# Reshaping a minibinder against a viral head decoration protein

The target is the head stabilization/decoration protein from Plateaulakevirus. Its binding site takes in the N-terminal segment, a stretch of nonpolar side chains bordered by charged ones, and the C-terminal tail.

Target sequence: MNRLESVSQFYSDLVLGVVEASDIGYSVEEVSVTWAASMAAGALLKADGTWAAIADAANVASVLIDARVTREAQDFVVGTQYKLVVAKRALTLNKNLLKFSDGAINAAGVTALEAKGIKVTDKVVG

The starting design, a three-helix minibinder of 81 residues: GLPPLTPKEERMVMNFLFNYGYNKMGKLPEEEREELAKKLKKRLEEWLRENKDKGATLDDMEKYFDEALEEEREEWKRRHQ

All structures and binding outcomes here were predicted computationally, not measured. Each round edited the best design so far, called the reference. Edits always name binder residues.

## Round 1: T57E/L58D

Loop residue T57 lay against target M1, N2 and R3, while L58 on helix 3 met target N2, Y11 and R71. The predicted interaction suffered. The variant could not be placed reliably, but burying an acid at position 58 may have been costly.

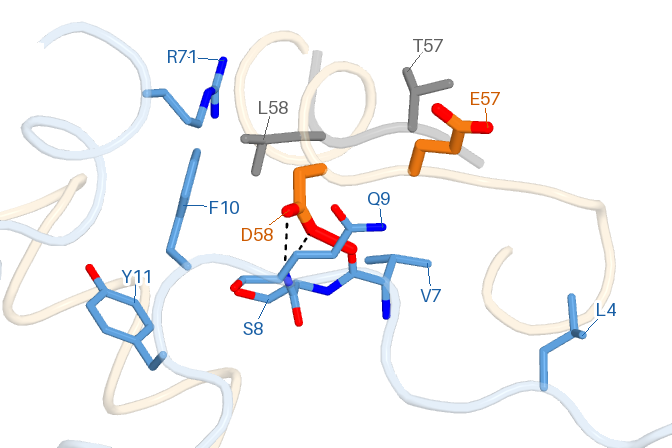
T57E/L58D near target L4, Y11 and R71, with old side chains gray, new ones orange and target residues blue. Dashes in these pictures mark polar contacts in a single prediction; a bond that most other predictions lack is treated as absent in the text.

## Round 2: K8E/M14E/T57S

On helix 1, K8 touched target S12 and M14 touched target V18 and A21; T57 met the target's N-terminus. The effect on modelled binding was strongly detrimental. No dependable pose emerged, perhaps because a charge replaced methionine beside nonpolar residues.

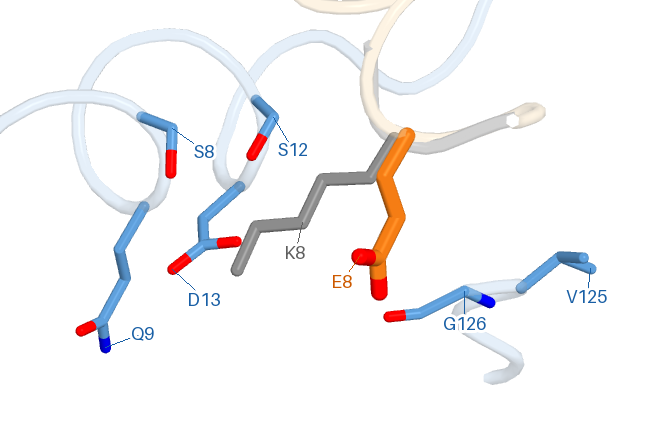
K8E laid onto the earlier design's pose, near target S12 and D13.

## Round 3: E34L

E34 on helix 2 rested against target S22. The prediction was a gain of affinity, and this variant became the reference. L34 contacted target D23, so removing a negative charge near that aspartate probably helped.

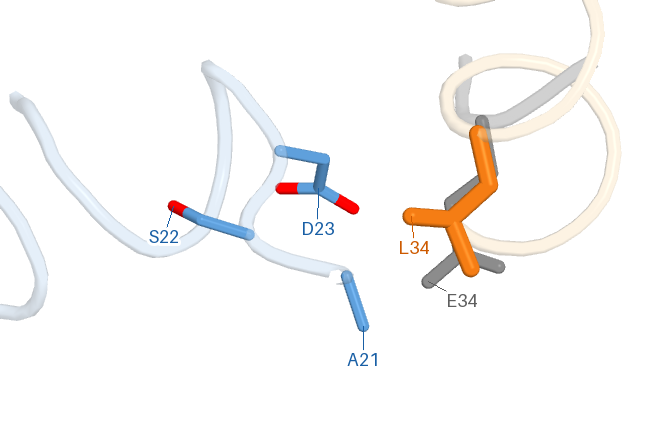
E34L beside target A21, S22 and D23.

## Round 4: R11T/G55D

R11 on helix 1 paired with target D13, touched L16 and hydrogen-bonded to the V125 backbone. Loop residue G55 grazed target R3. The edits greatly destabilized the modelled complex. The pose was uncertain, but threonine is probably too short to span arginine's partners.

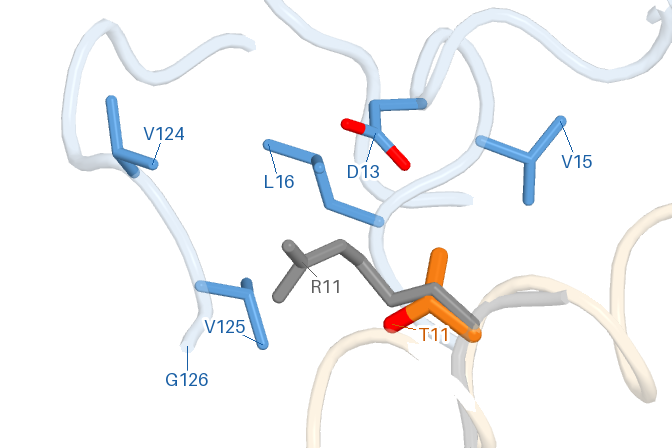
R11T among target D13, L16 and V125.

## Round 5: R33W/L58F

R33 on helix 2 formed a salt bridge with target D23 and leaned on I24 and G25; binder L58 touched target Y11. The computed interaction suffered badly. W33 kept only target I24, and the lost bridge may have outweighed F58's added contacts with target N2, L4 and F10.

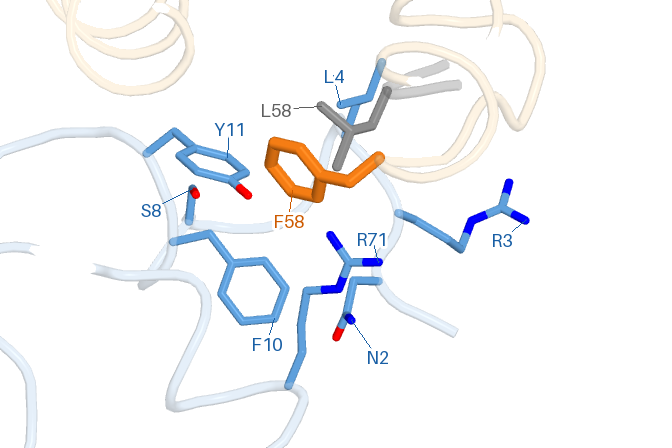
L58F near target N2, L4, F10 and Y11.

## Round 6: R33E/L34E

Both R33 and L34 contacted target D23. The effect on predicted binding was highly unfavorable. No pose was trustworthy, but besides undoing round 3, the edits put two acids where that aspartate would likely repel them.

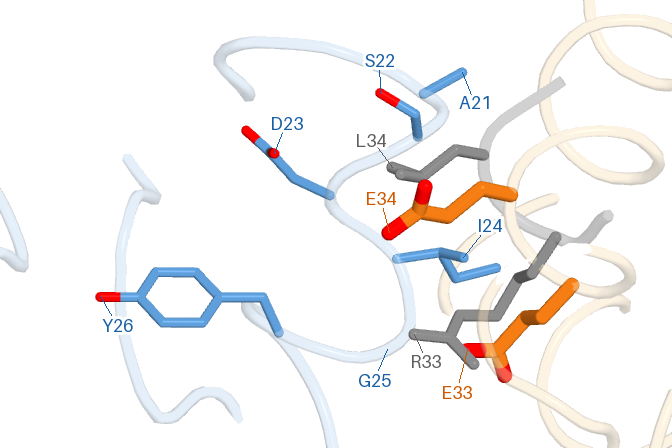
R33E/L34E facing target S22, D23 and I24.

## Round 7: E9M/L58F

E9 on helix 1 had no consistent partner, and L58 sat against target Y11. Affinity was predicted to fall. M9 brushed target L4, while F58 met target V7 and Y11. Phenylalanine may fit less well here, though it was never tried alone.

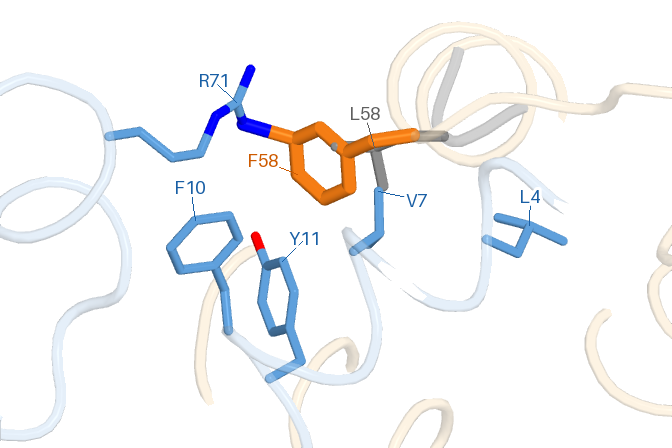
L58F near target V7 and Y11.

## Round 8: G26K

G26 on helix 1 only skimmed target G25. The edit destabilized the predicted complex. K26 did form a salt bridge with target E30, so the contacts do not explain the loss.

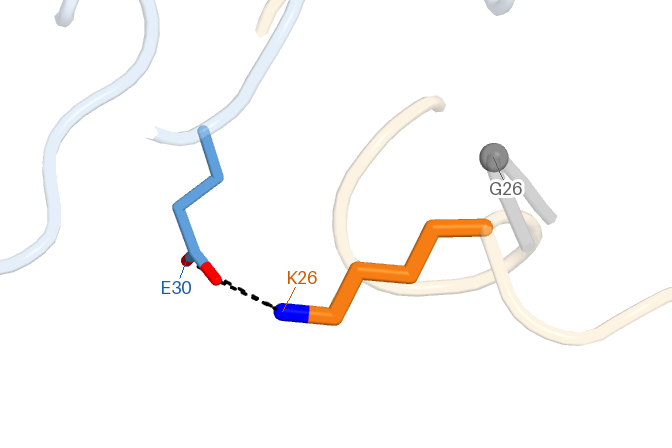
G26K beside target E30.

## Round 9: N23L/R33E/E62A

N23 on helix 1 lightly touched target E30 and R68. R33 bridged to target D23, and E62 on helix 3 to target R71. The modelled interaction suffered severely. The variant found no reliable placement, plausibly because both salt bridges were removed.

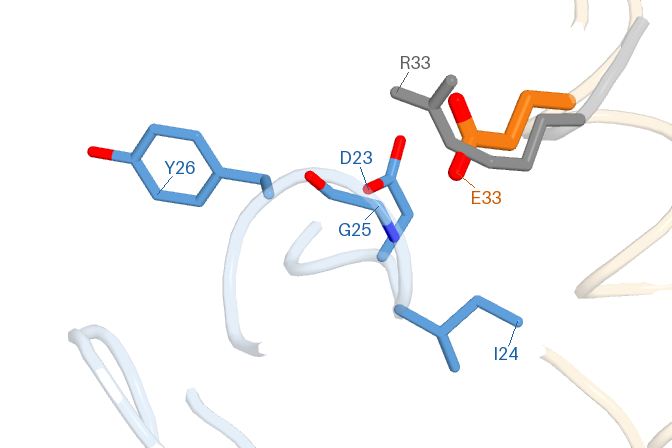
R33E laid onto the earlier design's pose, near target D23 and I24.

## Round 10: N23R/G26K

N23 made glancing contact with target E30 and R68, as G26 did with target G25. The effect on computed binding was favorable, and both edits joined the reference.

K26 again bridged to target E30, while R23 lay against target V85 and R68, despite the latter's like charge. Since G26K alone had lost ground, N23R made the difference in this background, perhaps through its longer reach. Whether it needed the lysine was not tested.

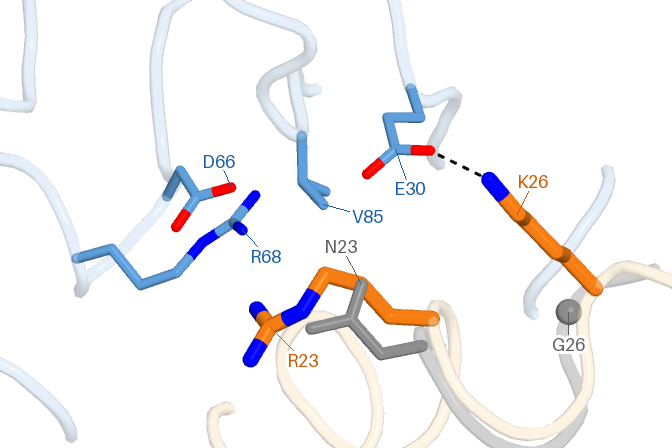
N23R/G26K near target E30, D66, R68 and V85.

## Round 11: P7K/N15V/R33F

On helix 1, P7 touched target V125, and N15 hydrogen-bonded to the backbone of target Y11 and V15. R33 paired with target D23. A large loss of affinity was predicted. K7 grazed target G126, while the new valine and phenylalanine still packed but could not supply the hydrogen bonds or salt bridge, a likely cost.

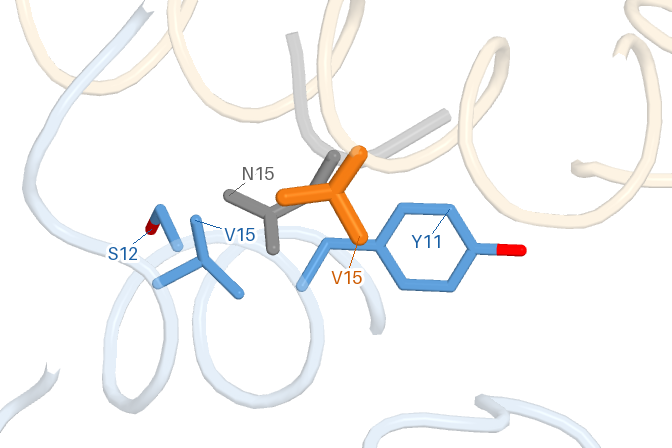
N15V among target Y11, S12 and V15.

## Round 12: K26D

K26 held the salt bridge to target E30. Reversing its charge sharply destabilized the computed complex. D26 found no lasting partner, and binder R23 lost target V85. Repulsion from the target glutamate is a reasonable explanation.

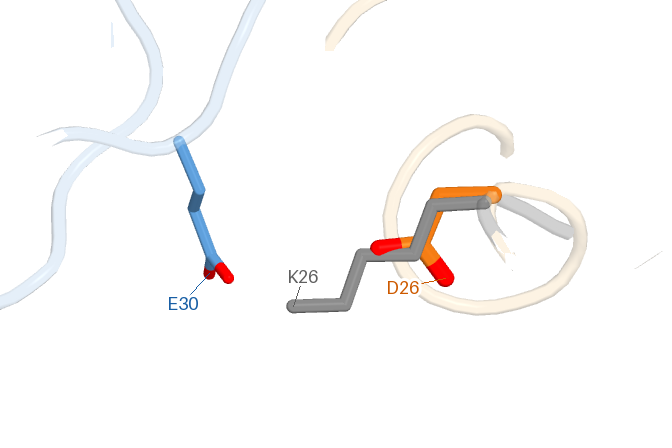
K26D beside target E30.

## Round 13: A56D

Loop residue A56 shared a backbone hydrogen bond with target L4. The predicted interaction weakened. D56 lost that bond and hardly reached the leucine, suggesting that a charge beside this nonpolar residue unsettled the loop.

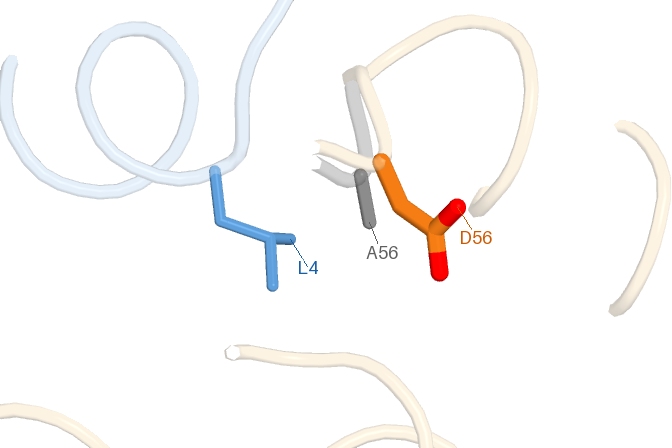
A56D beside target L4.

## Round 14: R11V

In this reference, R11 hydrogen-bonded to the backbone of target S12 and V125 and lay against L16. The effect on expected binding was detrimental. Valine merely touched target V125, and binder N15 lost its bond to target Y11. Arginine's length and hydrogen-bond donors both seem useful.

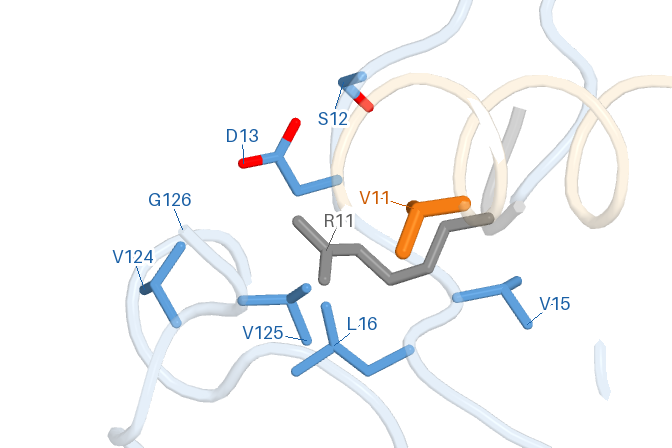
R11V among target S12, L16 and V125.

## Round 15: K8Y/Y22R

K8 touched target S8 and S12, while Y22 on helix 1 spread across target I24, G25, V28, E29, E30 and V85. Predicted affinity dropped steeply. Both new residues hydrogen-bonded to the target backbone, but R22 packed only against target I24 and V28. The ring's broad coverage was probably worth more than those bonds.

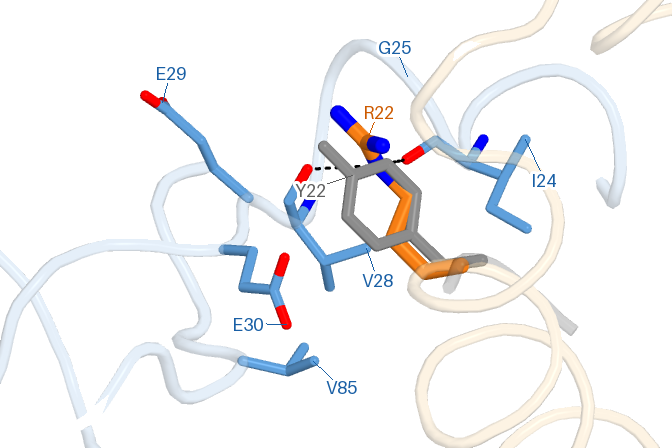
Y22R near target I24, V28, E30 and V85.

## Round 16: F18G/R33P/A56G

F18 on helix 1 nestled among target V18, I24, V28 and L91. R33 paired with target D23, and A56 bonded to target L4. The edits greatly destabilized the modelled complex. All three positions lost most or all contact, and glycine and proline may also have weakened their helices.

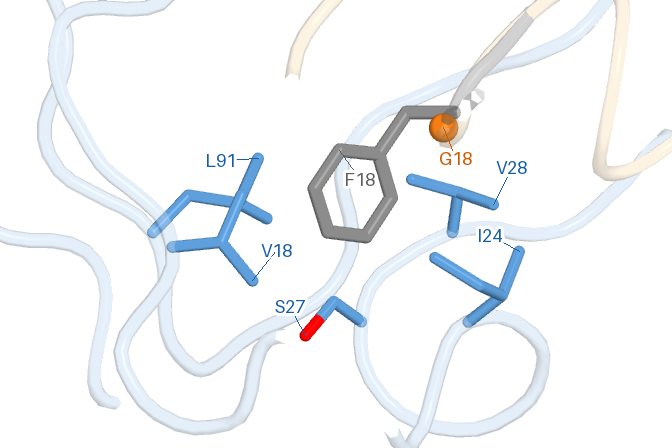
F18G among target V18, I24, V28 and L91.

## Round 17: F18L/E30K/L34K

F18 occupied that same nonpolar patch, while binder E30 and L34, both on helix 2, sat by target D23. The predicted interaction benefited, and all three edits entered the reference.

L18 kept target I24 and V28, K30 touched target D23, and K34 touched target S22 and D23. Replacing repulsion with positive charge around that aspartate is a plausible reason, although no edit was isolated.

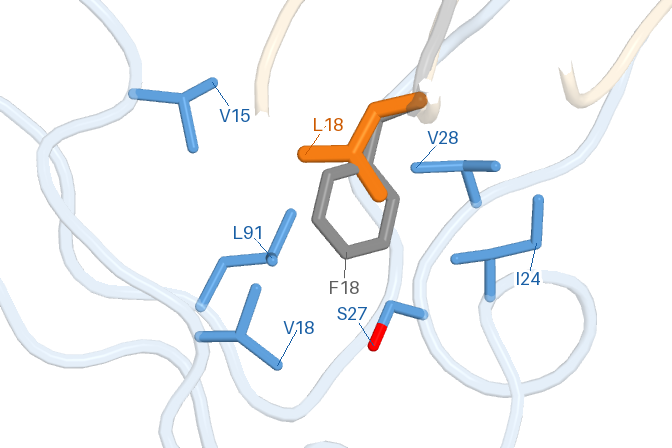
F18L among target V18, I24, V28 and L91.

## Round 18: R11F/N15F/A56W

All three old residues bonded to the target backbone: R11 at S12 and V125, N15 at Y11 and V15, and A56 at L4. The effect on computed binding was strongly detrimental. The rings found nonpolar partners, including target L16, F10 and V7, but these apparently could not replace the hydrogen bonds.

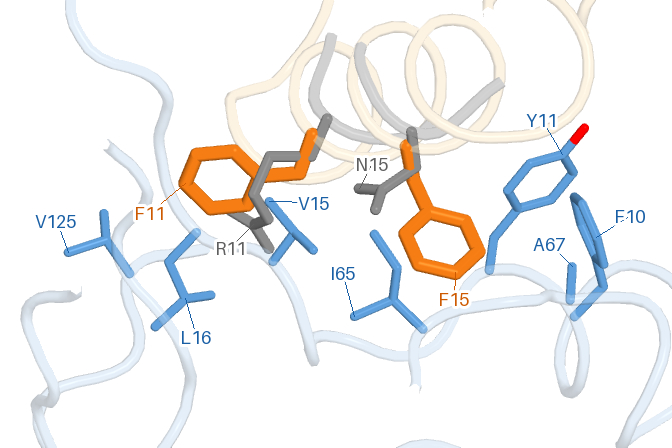
R11F/N15F near target F10, Y11, V15 and L16.

## Round 19: L18M/L48A

L18 rested on target I24 and V28, and L48 on helix 2 just reached target L4. The prediction was a loss of affinity. M18 added target V18 and L91, while A48 and binder L58 both lost target L4. Looser packing there, or methionine's flexibility, may be responsible.

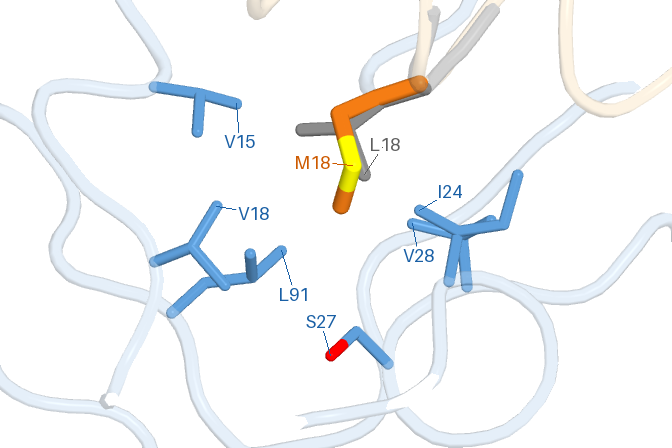
L18M among target V18, I24, V28 and L91.

## The final design

The best design came from round 17. It carried F18L/N23R/G26K/E30K/E34K relative to the start and was predicted to bind far better, with a confidently modelled interface.

Final sequence: GLPPLTPKEERMVMNFLLNYGYRKMKKLPKEERKELAKKLKKRLEEWLRENKDKGATLDDMEKYFDEALEEEREEWKRRHQ

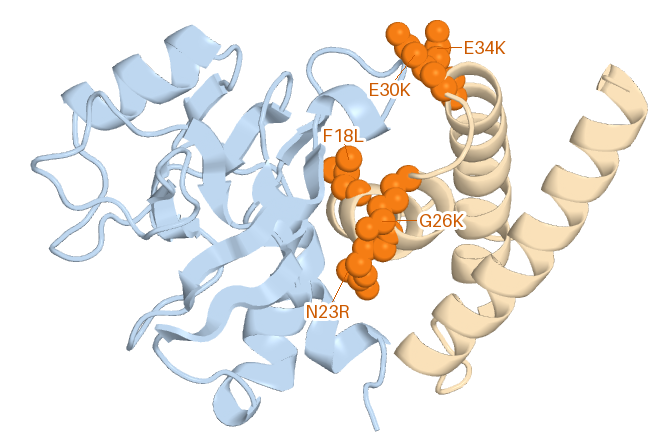
The final complex, with the target pale blue, the binder pale orange and side chains that differ from the start as orange spheres.

## What this target wants

The predictions favor a first helix that combines polar anchors with nonpolar packing. Binder R11, N15 and the unedited N19 hydrogen-bond to the target backbone, while M14, L18 and Y22 cover the surface around target V18, I24 and V28. At the target's N-terminus, the favored designs keep a small A56 and nonpolar L58 bonded backbone to backbone, with binder M12, W47 and M61 surrounding target L4.

They also favor positive charge facing the target's acids: binder K30, R33 and K34 around target D23, and R23 together with K26 toward target D66 and E30.

The predictions disfavor acids at binder positions 26 and 56 and valine at 11. With less certainty, because the edits came in groups, they also disfavor replacing N15, Y22 or R33, or putting glycine or proline at helical contact sites. An extra salt bridge or a bulkier side chain did not by itself ensure better predicted binding.